Client: How does a minibinder grip a site where greasy side chains lie among arginines and lysines? My target is a PilZ domain-containing protein.

Target sequence: MAASEGEQRRQYFRLRYPKSARPVIRVEDKTFSVCESSEGGLRVLMGQVASLYCGLRMSATVSLHDENDVDIEGSILRFDDNEVVIKLDKGLSFKDMVSEQRYVKQKFPNFLSGQRQNIQFAG

Starting binder: QSLYDLAFLRLLNHVDAAIAAMVASGMSPAEIEAGFDRLLDSPEIQAYKRRLIREANEIMPDPDPF

Consultant: It has to cover nonpolar surface while accommodating the charges nearby. All structures and binding outcomes here are computed, not measured.

Client: Take the binder edits F8Q+L9R+E33D+L40Y. What happens?

Consultant: Originally, F8 touches target F13, M97, V98 and Q101; L9 meets target R116; E33 pairs with target K95; and L40 covers target F94, K95 and V98. Predicted binding is weaker, so the starting design remains the incumbent, our best so far. The pose shifts. D33 and Y40 keep their partners, but Q8 leaves the hydrophobic cluster, a plausible cost.

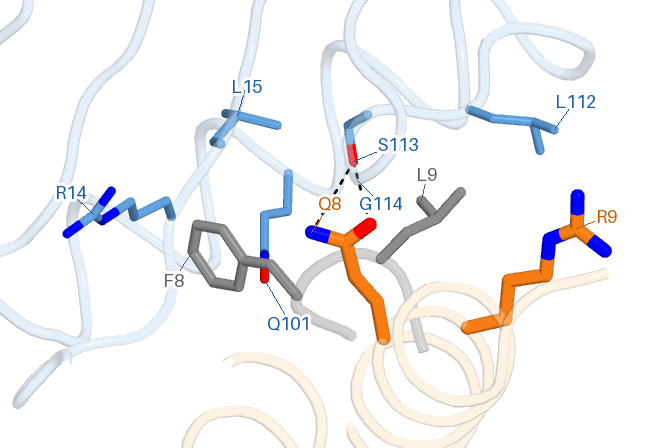
F8Q+L9R near target Q101 and S113, with the old binder overlaid on the new pose, old side chains gray, new ones orange and target residues blue. The close-ups each come from a single predicted structure, whose polar contacts are dashed; the text goes by what most predictions agree on, which may be fewer bonds.

Client: What about A7Q+L12S?

Consultant: In the first helix, A7 touches target F13, and L12 lies against target Q101, R102 and K105. The pair is expected to help and is carried forward. Q7 keeps that contact, while S12 hydrogen-bonds to Q101 and K105. A small hydroxyl may suit these polar neighbours, though neither edit is isolated.

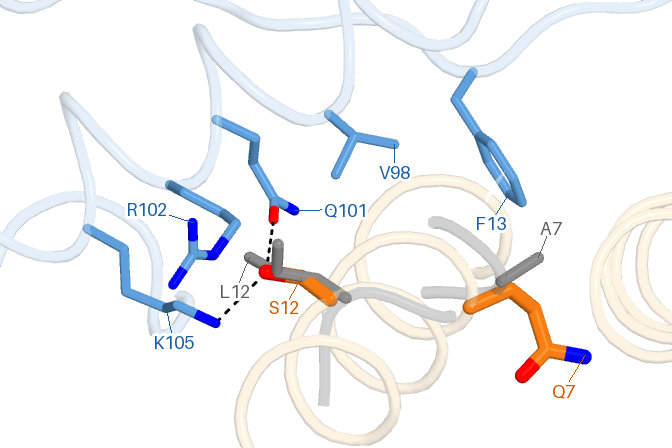
A7Q+L12S with target F13, Q101 and K105.

Client: And D5Q+Q7K+D16A+D62A?

Consultant: D5 grazes target R14 and Q7 touches target F13. D16 forms salt bridges with target R102 and K105, as D62 does with R14. Predicted binding is much weaker. Q5 bonds to target Q115 and K7 keeps F13, but both alanines forfeit their bridges. Removing acids while adding lysine probably suits this positive surface poorly.

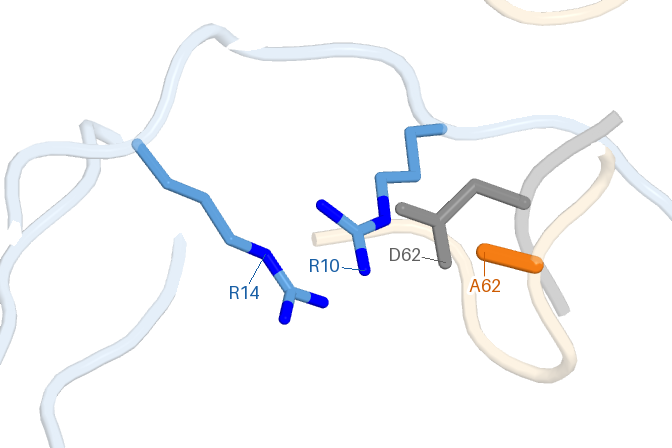
D62A with target R10 and R14.

Client: What does Y4H do?

Consultant: Y4, early in the first helix, only brushes target F13. The edit is expected to help and joins the incumbent. H4 rests against target R10 and hydrogen-bonds to it, which likely explains the gain.

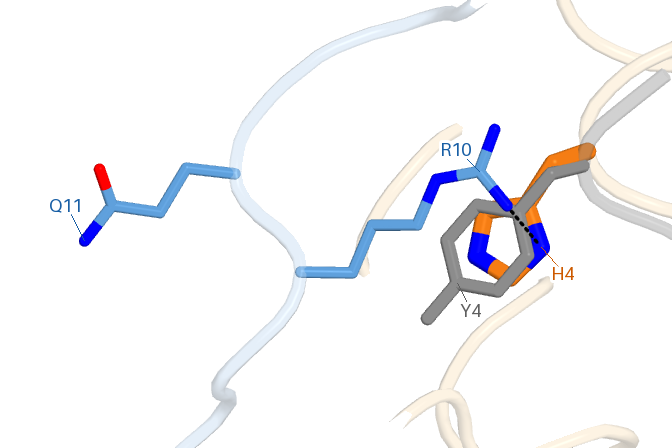
Y4H with target R10 and Q11.

Client: How about L3I+Q7L+M60L+D64H?

Consultant: L3 skims target I119, Q7 touches target F13, and M60 has no regular partner. D64 bridges to target R78 and bonds through its backbone to target R14. This variant is expected to hurt. H64 still reaches both arginines but gives up the salt bridge, L7 hardly meets F13, and I3 loses contact. Losing the charge pair may matter.

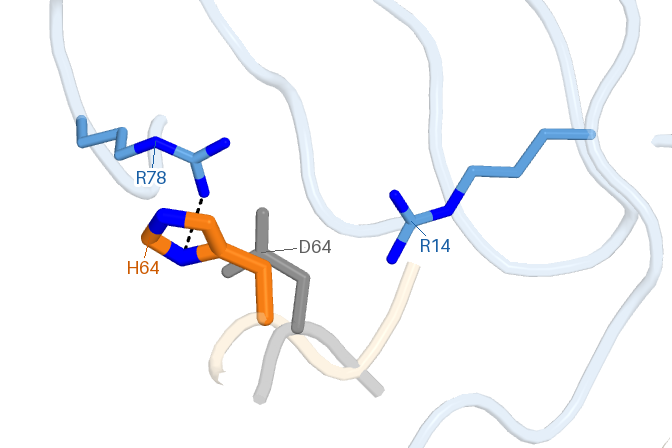
D64H with target R14 and R78.

Client: And H4W+F8W+V15I+D16L?

Consultant: Along the first helix, H4 meets target R10, F8 occupies the cluster around target F13 and M97, V15 touches target V98, and D16 pairs with target R102 and K105. Predicted binding is stronger, making this the incumbent. W4 spans R10 and F13, W8 keeps the cluster and hydrogen-bonds to target Q101, I15 adds target F94, and L16 leans on R102. Broader nonpolar coverage apparently outweighs the lost salt bridges.

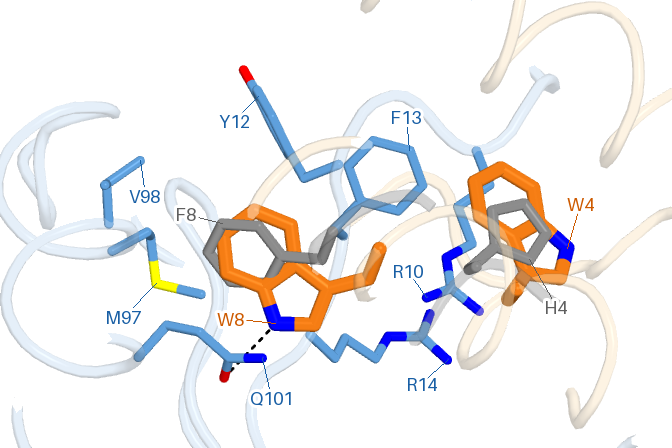
H4W+F8W with target R10, F13, M97, V98 and Q101.

Client: What comes of L16V+I19P+L40F+N57K?

Consultant: L16 and, faintly, I19 touch target R102. L40 covers target F94 and K95, while N57 meets target R9 and bonds to the backbone of target R10. The combination is expected to hurt greatly. The binder cannot be placed reliably, so its contacts are unknown. Proline may disrupt the first helix, since it cannot donate a backbone hydrogen bond.

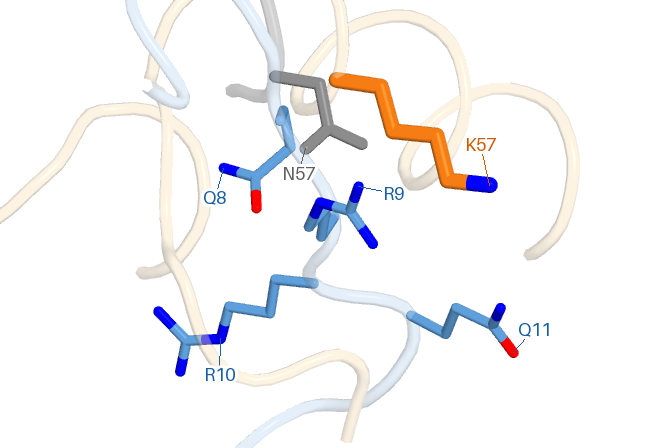
N57K with target R9 and R10.

Client: And D37A+I45V?

Consultant: D37, in the second helix, pairs with target K95; I45, in the third, grazes target F94. Predicted binding is far weaker. V45 settles against F94, but the salt bridge disappears, the pose moves, and binder W4 and Q7 leave target F13. The acid may help hold the binder in position.

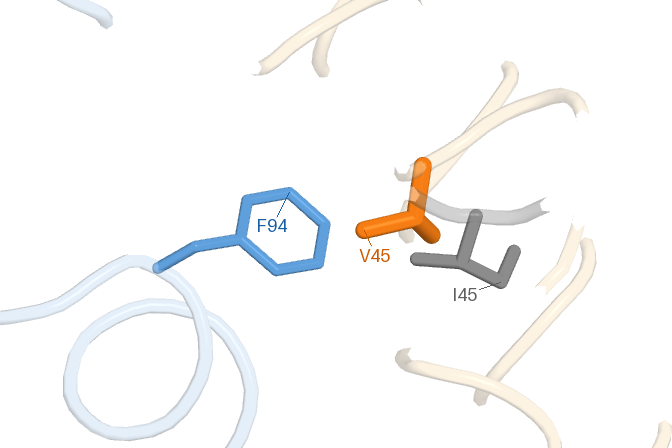
I45V beside target F94, with the old binder overlaid on the new pose.

Client: What about W8L+I53S?

Consultant: W8 contacts target F13, M97, V98 and Q101, and I53 meets F13 from the third helix. These edits are expected to hurt badly. In an altered pose, L8 reaches only target Y12 and F13, and S53 just skims target Q11. The smaller side chains probably leave the hydrophobic patch underfilled.

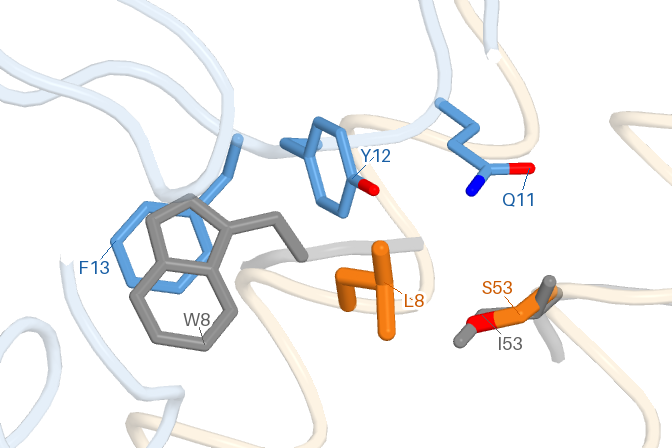
W8L+I53S near target Q11, Y12 and F13, with the old binder overlaid on the new pose.

Client: How does W4Y+I19K fare?

Consultant: W4 lies against target R10 and F13; I19 brushes target R102. Predicted binding is much weaker. Y4 keeps both partners and adds target R14, but K19 finds none, and binder W8 loses its hydrogen bond to target Q101. Lysine near R102 could be repelled, though the two effects cannot be separated here.

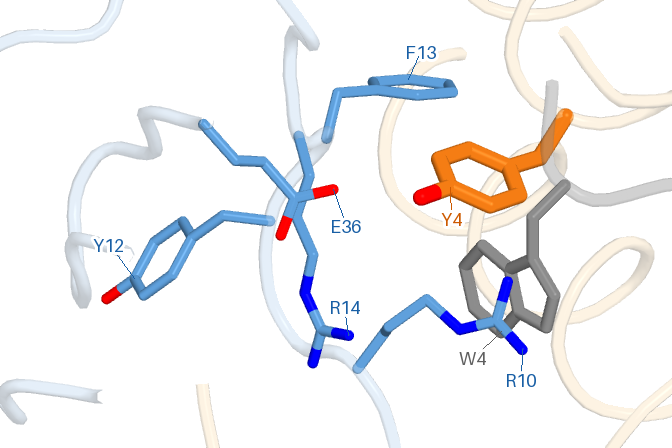
W4Y with target R10, F13 and R14.

Client: And W4Y+S12L+I19K+A30E?

Consultant: W4 and I19 start as just described, S12 hydrogen-bonds to target Q101, and A30 has no lasting contact. This is expected to hurt substantially. Y4 gains bonds to the target backbone, K19 and E30 lack partners, and L12 touches target V98 and Q101 without serine's hydrogen bond. That loss may contribute, but the contacts reveal no single cause.

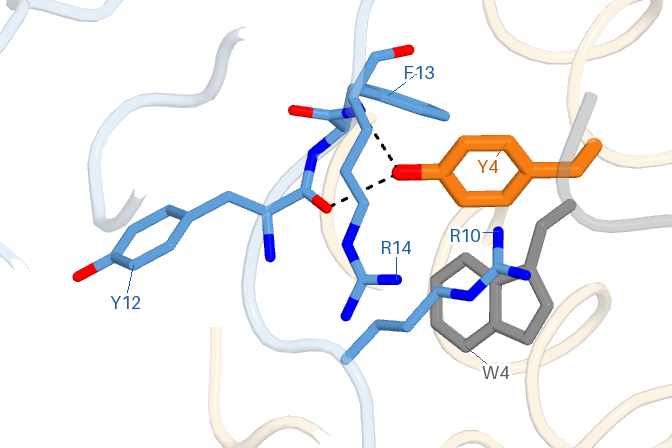
W4Y with target R10, Y12, F13 and R14.

Client: What of W4H+L11A+I53W+M60S?

Consultant: W4, L11 and I53 all touch target F13, with W4 also on target R10 and L11 on target F94. M60 is unengaged. Predicted binding is far weaker, and no dependable arrangement emerges. Shrinking two side chains around F13 while enlarging another could spoil the fit.

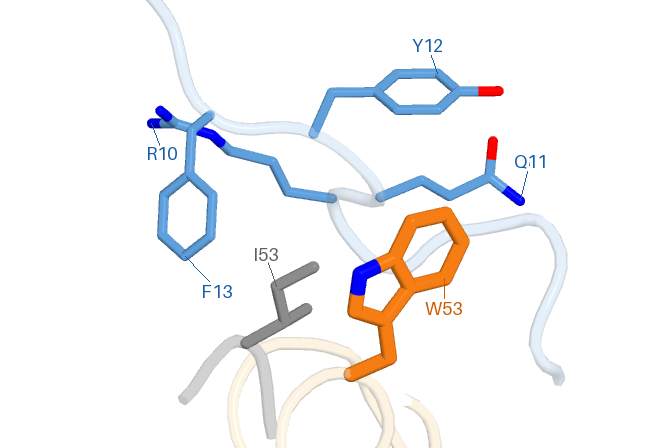
I53W near target Q11, Y12 and F13, with the variant overlaid on the earlier design's pose.

Client: And N13Y+E33H?

Consultant: N13 hydrogen-bonds to target K105, and E33 forms a salt bridge with target K95. The pair is expected to hurt considerably. Y13 scarcely reaches K105, H33 has no stable partner, and binder L16 leaves target R102. Both lysines lose a polar partner, which is the likely problem.

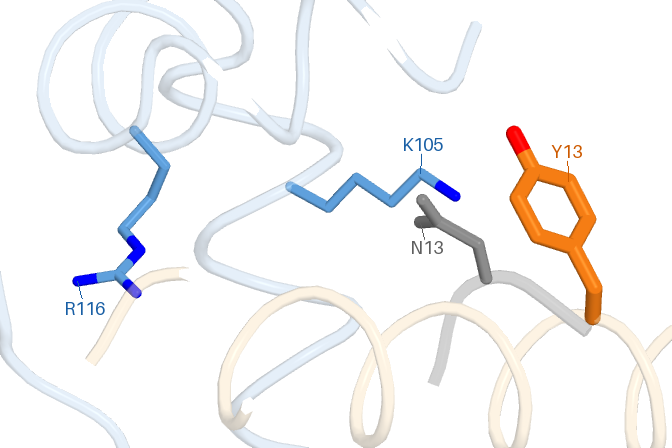
N13Y with target K105 and R116.

Client: What does W4Y do alone?

Consultant: W4 starts across target R10 and F13. With tyrosine, predicted binding is much weaker. Y4 keeps only R10, so this edit could account for much of the loss in the earlier variants containing it. Tyrosine does touch F13 in those, which suggests that tryptophan's broader ring matters beyond simply reaching F13.

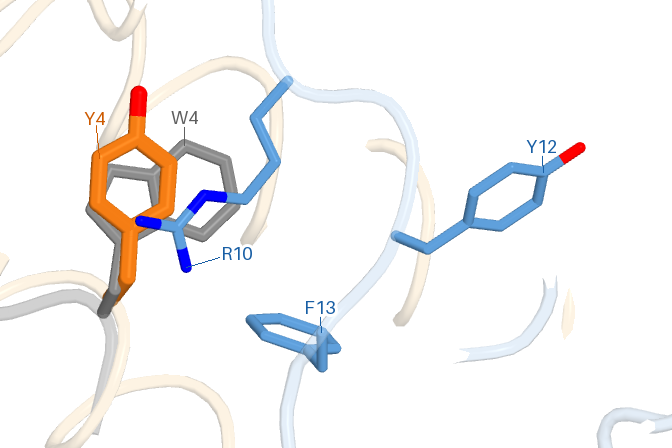
W4Y with target R10, Y12 and F13.

Client: And W4Y+Q7G?

Consultant: Both original residues touch target F13, and W4 also meets target R10. The variant is expected to hurt sharply. Y4 retains both contacts and bonds to the backbone of target R14, but G7 disengages, and binder L11 and I15 leave target F94. Glycine may loosen the helix, on top of the cost of losing tryptophan.

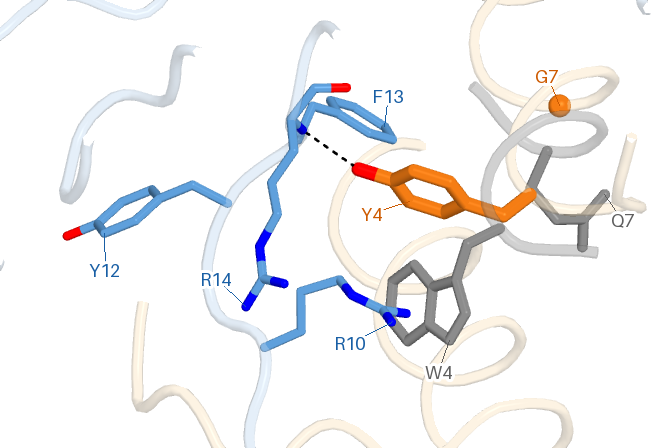
W4Y+Q7G with target R10, F13 and R14.

Client: How about W4Y+Y48W?

Consultant: W4 covers target R10 and F13, while Y48, in the third helix, has no consistent target contact. Predicted binding is again far weaker. W48 finds no partner, Y4 holds only R10, and binder W8 slips off target M97 and V98. A larger ring elsewhere apparently cannot replace the one at position 4.

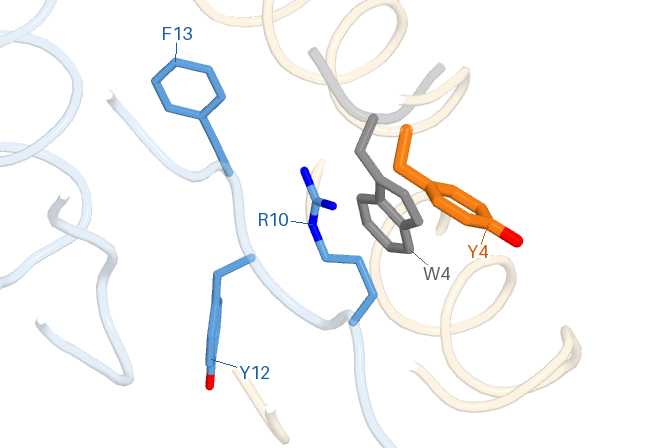
W4Y beside target R10, Y12 and F13.

Client: Which design comes out best overall?

Consultant: The incumbent, carrying Y4W+A7Q+F8W+L12S+V15I+D16L relative to the start. Its predicted binding is far stronger than the starting design's, and its interface is modelled with confidence.

Final binder: QSLWDLQWLRLSNHILAAIAAMVASGMSPAEIEAGFDRLLDSPEIQAYKRRLIREANEIMPDPDPF

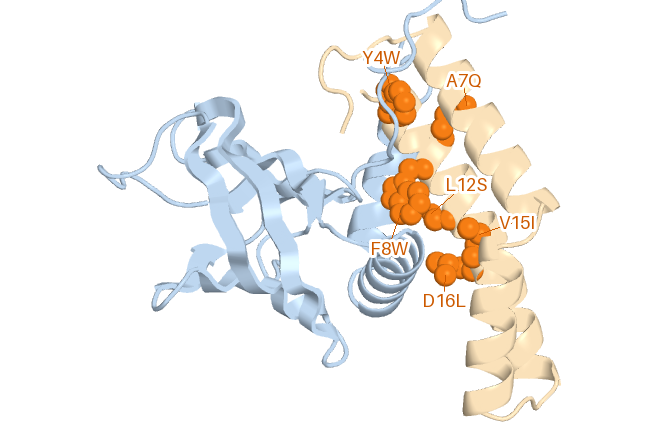
The whole final complex, with the target pale blue, the binder pale orange and side chains that differ from the start as orange spheres.

Client: So what does this target want from a binder?

Consultant: The predictions favor a hydrophobic centre with polar edges. In the first helix, they favor tryptophan at binder position 4, across target R10 and F13, the preference best supported by a lone edit. Evidence from combined edits supports tryptophan at 8, against target F13, M97, V98 and Q101. Aliphatic side chains at binder positions 11, 15, 40 and 53 complete the cover over target F13, F94 and V98, and position 16 accepts leucine against target R102.

Around that centre, they favor small hydrogen-bonding residues at binder positions 12 and 13, facing target Q101 and K105. They also favor keeping acids at 33 and 37 for target K95, and at 62 and 64 for target R10, R14 and R78. Binder K49 pairs with target E39, and binder F66 nestles near target L77 and V85, though no variant probes either.

The predictions argue against tyrosine in place of binder W4 and, less directly, against shrinking the hydrophobic centre, stripping away those acids, adding positive charge near the target's basic residues, or putting proline or glycine in the first helix.